# Changes to a helical minibinder against a Gordonia jinhuaensis DUF2505 protein

The starting design was a 79-residue minibinder that laid two helices against a DUF2505 domain-containing protein from Gordonia jinhuaensis. All structures and binding effects described here were computed, not measured.

Target sequence: MPIADYWRVLRTSSYWTDLAAGMPTPTSVEEVDIDDGIVDVTLVHTIPEANLPSVVTKIRPGDLLITRTISWRNAVGSLDGEFTATVQGAPASAEGTATVHNSGEGSVEELSGKASVGIPFLGSKIEAMIVENLDELFDSEARVTDEWYTEHRSELAG

Starting design: MSEEEEELQRQMARLIGLIAFLMLTRARLDHYREQRPGGSPPEAEYYRERIAERFDRALAELEAELERFAPELEAAEAE

Computed backbone of the complex, before any changes:
């Protein structure tokens, strides 16, 4: 989809609530700030206690919350995205960026990301696994965005 | 006394954070794969299954590492 249509979806608050409702884990939209050329969203994902490994719940009972921030800027000719993720009660974080440009009848994206956890041996391996899958996650969510646009096109036509 | 306990707690918190990120990433990948009906060629499906196996192995390694720390924390608290 062209970036103009992509931007129309991203700046529509009901898109974010629909996205959250469709997530595979309980997800709430804690904040949506939409302004001229700016979209800032905060999502909180819950991993229910019942889905956590028992070794985790022995150490810290309860649900485990992951807060994601999503910031999009319309930079004329591109959409620039900045993303973060943090875990409640843990010093683990991840961040990434995206730049989306028009290409032919659709768009192309450039992604960059890193995850930061200071654990010897295992940390860098796990961080790499997260980063290696960013393209597929972005492509999949772009497809969801495009499907949502198709279903709601008449509401956004203007 | 409190320093050893604090360091063990920080290490366990880091491992739990990685588990959380992996579980969420895995859940999102699995979810989107299920929503792509009939369109994926067999090679793409094979690669996604290999990714799932890597995530399961990594989660098992993190869980095992946490099991090593839990008894150590209890021992440190007893002192």
């Amino acid at each position: 989809m062209p970036i103009a249509d992509y931007w129309r979806v991203l700046r529509t608050s009901s898109y974010w609530t629909d996205l959250a409702a469709g997530m595979p884990t309980p997800t709430s939209v804690e904040e949506v700030d939409i302004d001229d050329g700016i979209v800032d969203v905060t999502l909180v994902h819950t991993i229910p206690e019942a889905n956590l490994p028992s070794v985790v719940t022995k150490i810290r009972p309860g649900d485990l919350l992951i807060t994601r921030t999503i910031s999009w800027r319309n930079a004329v000719g591109s959409l620039d995205g900045e993303f973060t993720a943090t875990v409640q009660g843990a010093p683990a974080s991840a961040e990434g960026t995206a730049t989306v440009h028009n290409s032919g009848e659709g768009s192309v994206e450039e992604l960059s990301g890193k995850a930061s956890v200071g654990i010897p041996f295992l940390g860098s391996k796990i961080e790499a696994m997260i980063v290696e899958n960013l393209d597929e996650l972005f492509d999949s969510e772009a497809r969801v965005t495009d499907e949502w646009y198709t279903e709601h096109r008449s509401e956004l036509a203007g | 006394m409190s320093e050893e306990e604090e360091e063990l707690q920080r290490q366990m918190a880091r491992l739990i954070g990685l588990i959380a990120f992996l579980m969420l990433t895995r859940a999102r990948l699995d979810h989107y794969r299920e929503q792509r009906p009939g369109g994926s060629p067999p090679e793409a499906e094979y690669y996604r299954e290999r990714i799932a196996e890597r995530f399961d192995r990594a989660l098992a390694e993190l869980e095992a590492e946490l099991e090593r720390f839990a008894p150590e924390l209890e021992a440190a608290e007893a002192e």

Helix 1 made most of the interface. Its hydrophobic middle lay against target I47, I66, V87 and I130, and farther along, its R28 formed a salt bridge with target E141. Helix 2 covered target M129, L122 and V55. Each mutant was built on and compared with the baseline, the best design up to that point.

## T25Q + A70L

The modelled interaction got weaker with T25Q + A70L. Binder Q25 settled against target L137, which threonine had only grazed, and binder L70 newly reached target I59. Elsewhere, helix 1 lost packing against target L64, I119 and N133, perhaps outweighing those gains. The starting design remained the baseline.

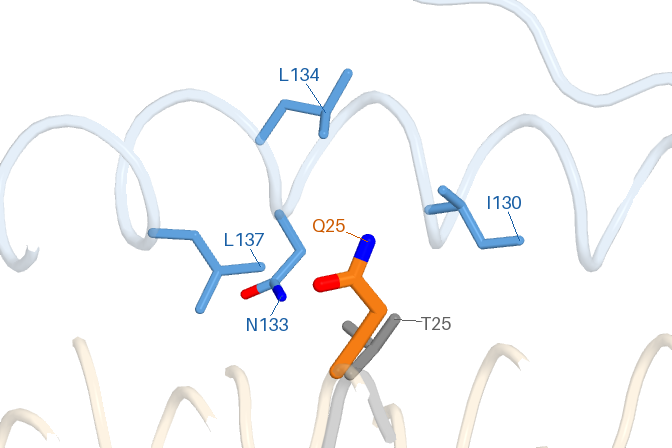
T25Q near target I130 and L137, with the old side chain gray, the new one orange and target residues blue. Throughout, dashed lines are the polar contacts of just the one model drawn; the text goes by what most predictions agree on, which may be fewer bonds.

## L18A + Q35R

L18A + Q35R made the modelled interaction stronger. Binder A18 kept leucine's contact with target V117 but gave up target I119 and I126, while binder R14 gained a hydrogen bond to the target G118 backbone. Binder position 35 went from brushing target V144 to brushing E147. Reduced crowding or charge attraction may have helped. Both changes entered the baseline.

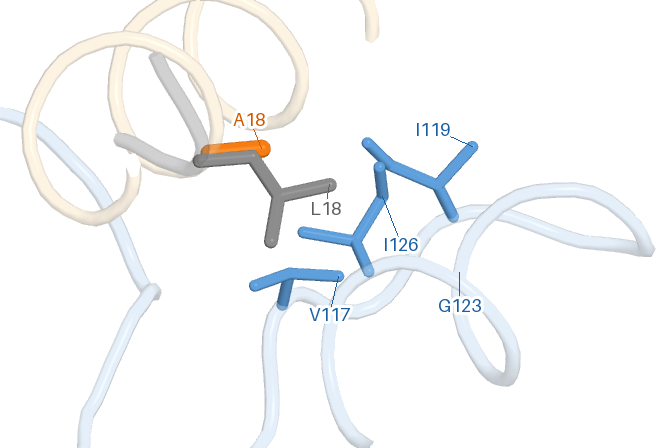
L18A beside target V117, I119 and I126.

## R14S + L66F

With R14S + L66F, the modelled interaction became much weaker. Binder S14 lost arginine's hydrogen bond to target G118 and scarcely reached target P91. On helix 2, binder F66 kept target V55 and I59 but lost V56, suggesting that a rigid ring fitted this aliphatic patch poorly. Neither change was kept.

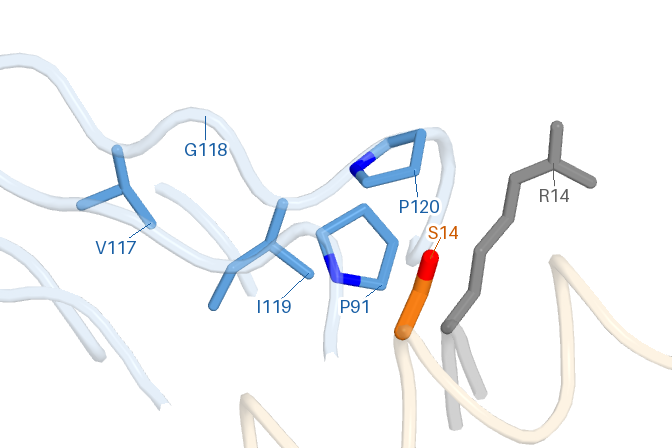
R14S beside target P91, G118 and I119.

## R14A + T25Q

R14A + T25Q left the modelled interaction about the same. Binder A14 still touched target P91 but lost the bond to target G118, while binder Q25 gained packing and a backbone hydrogen bond at target I130. Either the effects offset each other or neither mattered much. The baseline stood.

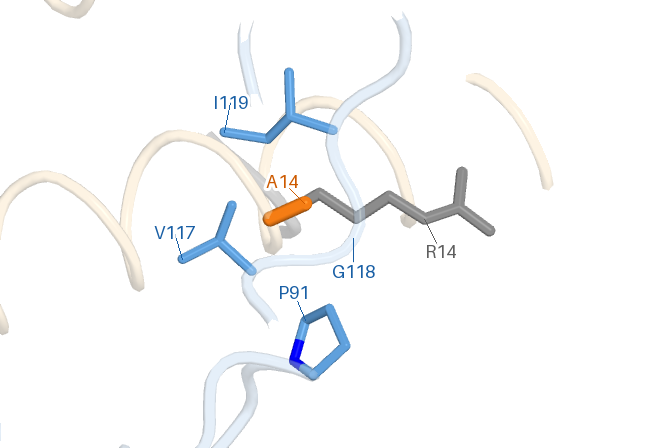
R14A near target P91 and G118.

## A58V + E67Q

The modelled interaction held roughly steady under A58V + E67Q. Binder V58 added target K125 and I126 to alanine's contact with M129, and binder Q67 stayed on target V55. The extra packing may have been balanced by binder E61 losing its salt bridge to target K125. The pair was not adopted.

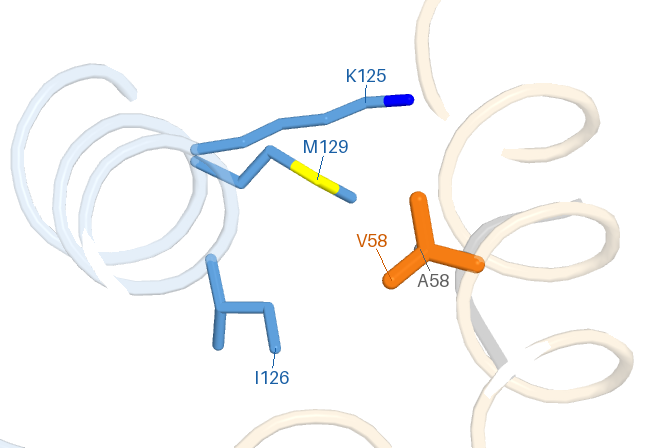
A58V beside target K125, I126 and M129.

## A58Q + E63D

A58Q + E63D gave a much weaker modelled interaction and was dropped. Binder A58 had rested on target M129, and binder E63 on target P53 and V55. The mutant could not be placed reliably on the target, so no new contacts were available to explain the loss.

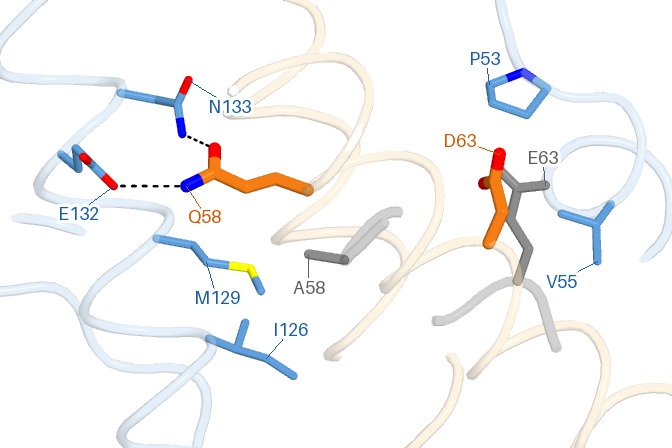
The A58Q + E63D sites with target P53, V55 and M129.

## A27P + R54S + L62Q

The modelled interaction weakened sharply with A27P + R54S + L62Q. Binder P27 lost target P24, binder S54 lost arginine's salt bridge to target E132, and binder Q62 gave up leucine's packing on target L122 and I126. Proline also tends to distort helices, so any of the three could have hurt. None was retained.

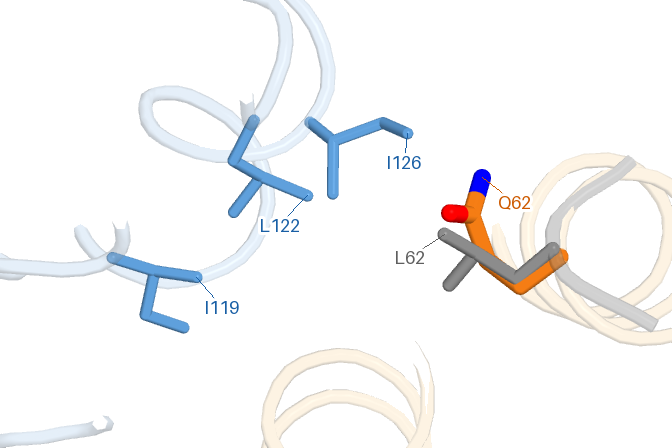
L62Q near target L122 and I126.

## F21L + Y32N + F55H

A much weaker modelled interaction followed F21L + Y32N + F55H. Binder L21 kept target V87 and I130 but no longer reached I66 or A85. Binder N32 traded tyrosine's packing and bond to target E141 for hydrogen bonds to target S140 and the E136 backbone. Binder H55 stayed on target M129 and bonded to target N133. The contacts singled out no cause, and the baseline stayed.

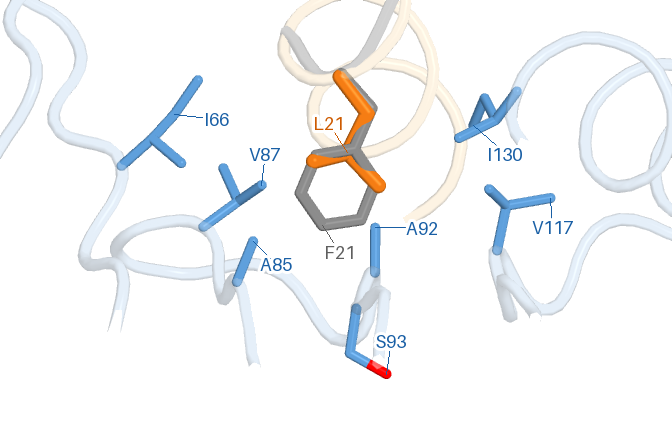
F21L among target I66, A85, V87 and I130.

## F21L + L62F

F21L + L62F weakened the modelled interaction greatly and was set aside. In the baseline, binder F21 sat among target I66, V87 and I130, and binder L62 on target L122 and I126. A ring at binder position 62 may have been too bulky, but the mutant yielded no trustworthy arrangement in which to check.

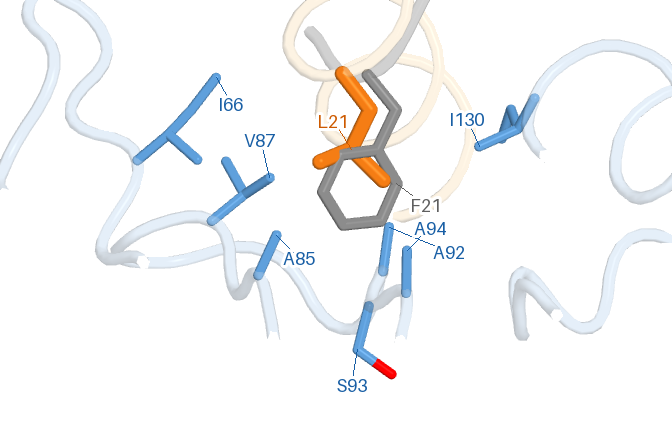
The F21L site with target V87, A92 and I130.

## A58N + E65R

After A58N + E65R, the modelled interaction was far weaker. Binder N58 still met target M129, now placing a polar amide against a hydrophobic side chain. Binder R65 reached target I126, whereas glutamate had only skimmed target L122, and binder L22 lost its hold on that isoleucine. Polar groups probably suited this patch poorly. Both changes were discarded.

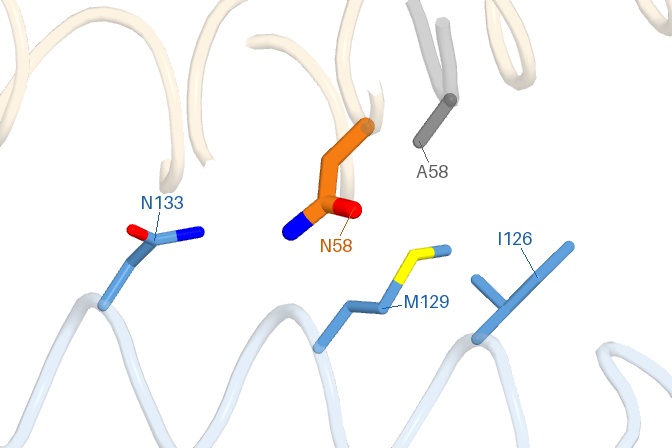
A58N beside target I126, M129 and N133.

## A18I + Y32F

A18I + Y32F made the modelled interaction much weaker. Binder I18 added target I119 to its V117 contact. Binder F32 kept much of tyrosine's packing but, lacking the hydroxyl, lost the hydrogen bond to target E141. Renewed crowding or the missing bond could explain the result. The baseline was unchanged.

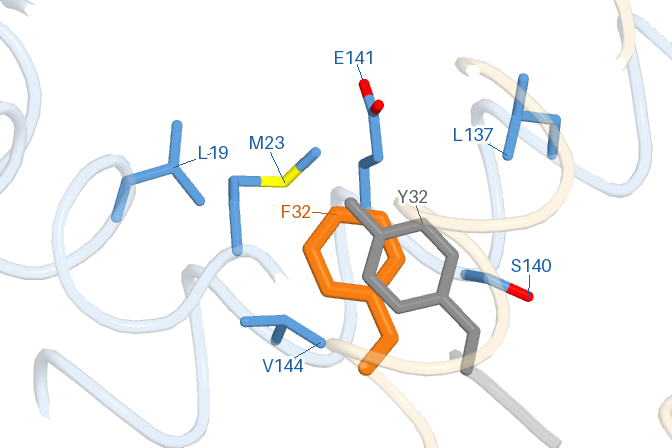
Y32F near target S140, E141 and V144.

## L15Y + F21L + Y32N

With L15Y + F21L + Y32N, the modelled interaction got stronger. Binder Y15 lay on target I119, as leucine had. Binder L21 reached less widely than phenylalanine but held target V87, A92, S93 and I130. Binder N32 hydrogen-bonded to target S140 in place of E141, and binder I16 regained target I59.

The earlier F21L + Y32N + F55H mutant shared two of these changes, so the difference lay in adding Y15, keeping F55, or both. All three changes joined the baseline.

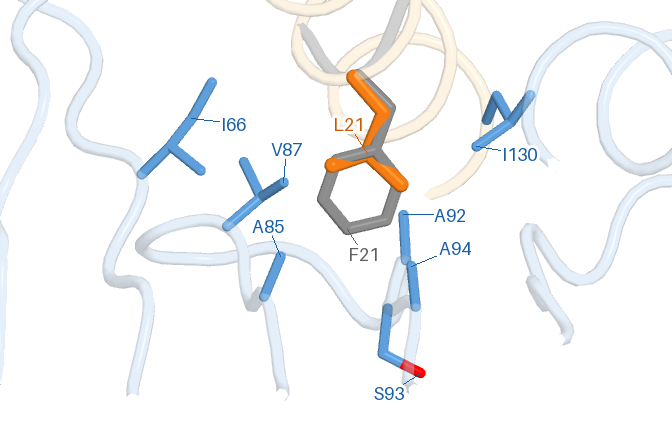
F21L among target V87, A92, S93 and I130.

## F55H + E79Q

The modelled interaction became far weaker with F55H + E79Q, which was not kept. Binder position 79 had no lasting target contact before or after, making F55H the likelier cause. Histidine kept target M129 and added a hydrogen bond to target N133, but binder L29 lost target N133, E136 and L137. The new bond apparently did not repay that lost packing.

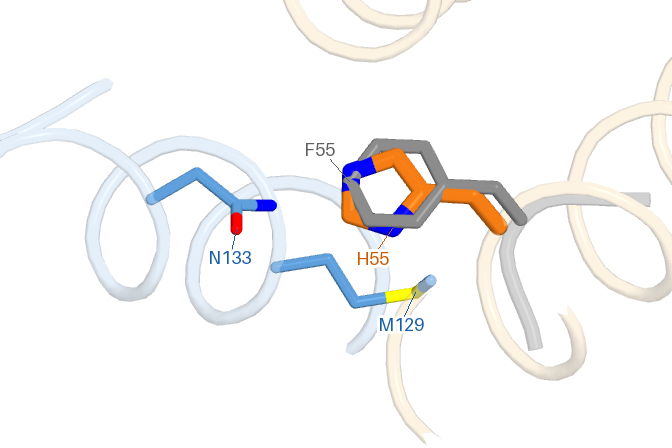
F55H beside target M129 and N133.

## I19V + E65D

I19V + E65D produced a much weaker modelled interaction and was rejected. Binder V19 kept target P53 and added V56, while binder D65 only grazed target L122, where glutamate had made no stable contact. Binder A20 lost target L64, and binder L66 lost target V56. These small shifts did not readily explain so large a drop.

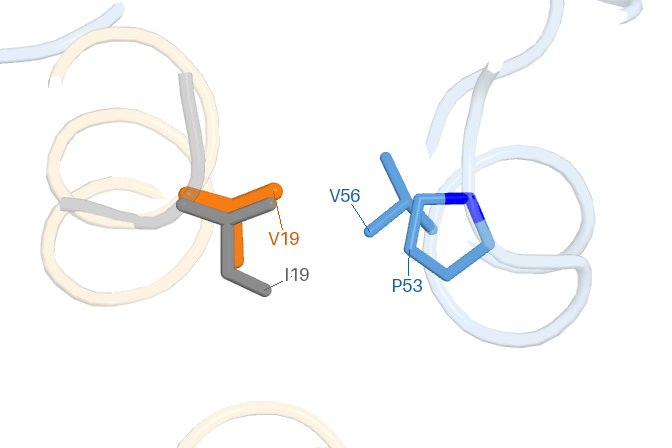
I19V beside target P53 and V56.

## R36M + F55H + E67Q

Under R36M + F55H + E67Q, the modelled interaction weakened greatly. Binder M36 gained only a faint contact with target R143, and binder positions 55 and 67 remained on target M129 and V55, respectively. Binder L29 again lost its packing, reinforcing the suspicion that H55 disturbed it. The baseline held.

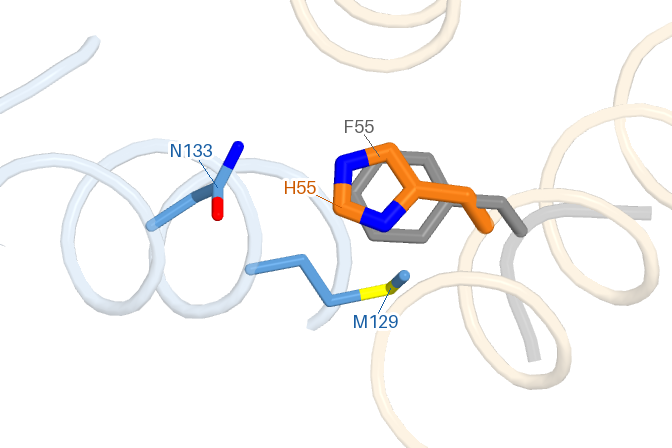
F55H with target M129 and N133.

## A13D + Y15L + T25Q

A13D + Y15L + T25Q left the modelled interaction weaker. Binder D13 exchanged alanine's packing on target A90 for glancing contacts nearby. Binder L15 still met target I119, and binder Q25 packed more fully than threonine on target I130 and L137. Helix 1 lost other contacts, including binder I19 with target P53, which suggested poorer seating. Nothing was carried forward.

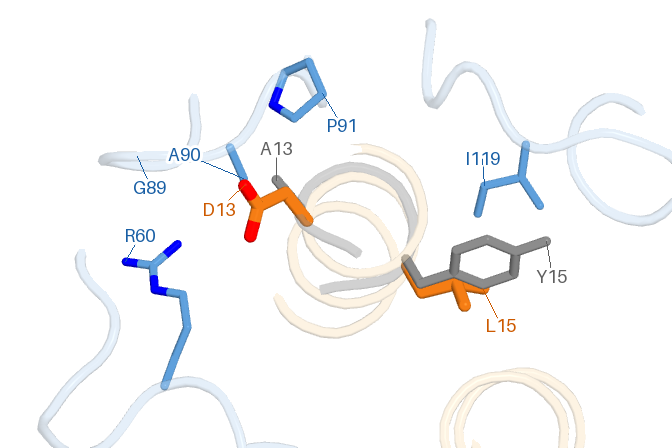
A13D + Y15L near target R60, A90, P91 and I119.

## R14M + M23G + L66A

The modelled interaction came out much weaker for R14M + M23G + L66A. Binder M14 added target G118 and I119, but binder G23 lost methionine's contacts with target I47, L52 and P53, and binder A66 lost target V56 and I59. Stripping hydrophobic side chains from both helices probably outweighed any gain. The mutant was dropped.

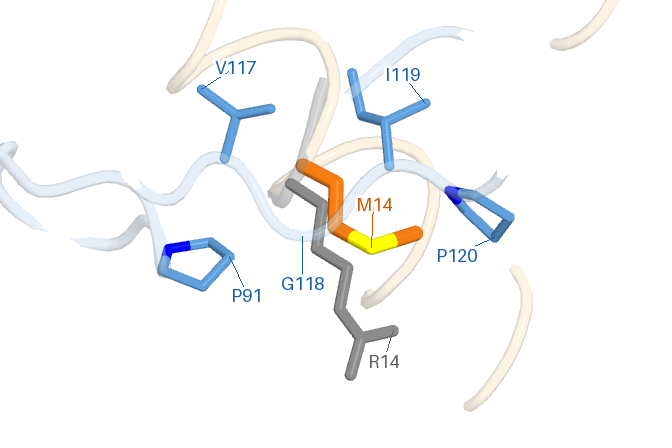
R14M beside target P91, G118 and I119.

## L29M + F55L + L62V

L29M + F55L + L62V weakened the modelled interaction. Binder M29 merely brushed target L137, where leucine had covered target N133, E136 and L137. Binder L55 kept target M129, while binder V62 kept target I126 but lost L122. All three stayed hydrophobic, so shape seemed to matter too. The baseline was retained.

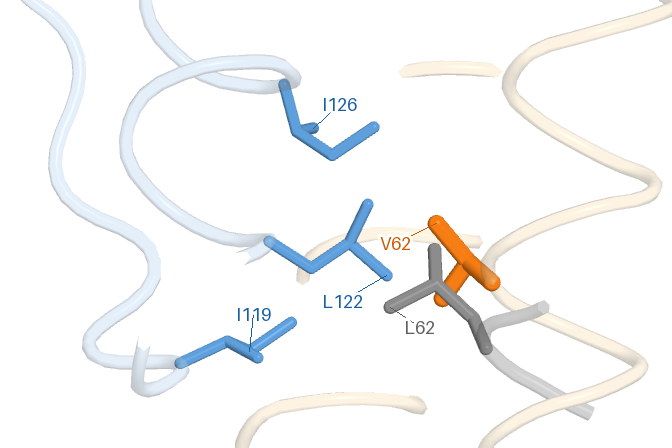
L62V near target L122 and I126.

## L15Y + L18A + F21L + Y32N + Q35R

The best design carried these five changes, all on helix 1, and its modelled interaction was much stronger than that of the start.

Final design: MSEEEEELQRQMARYIGAIALLMLTRARLDHNRERRPGGSPPEAEYYRERIAERFDRALAELEAELERFAPELEAAEAE

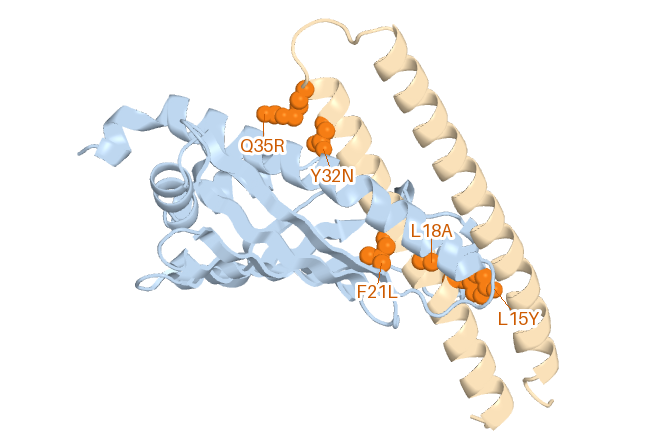
The final complex, with the target pale blue, the binder pale orange and the changed side chains as orange spheres.

## What the predictions favored

The predictions favored a closely fitted hydrophobic face. On helix 1, binder I16, I19 and M23 covered target P53, V56 and I59, binder L21 sat between target V87 and I130, and binder L29 lay along target N133 and L137. On helix 2, binder F55 and A58 met target M129, binder L62 met target L122 and I126, and binder L66 met target V55 and I59.

Around that face, the favored binder had an aromatic Y15, a small A18, a hydrogen-bonding N32 facing target S140, and R28 and R35 in salt bridges with target E141 and E147. The retained changes arrived in groups, so their separate contributions stayed uncertain.

The predictions disfavored mutants with polar residues at binder positions 55, 58 or 62, rings at 62 or 66, trimmed side chains at 23 and 66, or proline at 27, although each came with other changes. Preserving existing packing generally appeared to matter more than adding a hydrogen bond.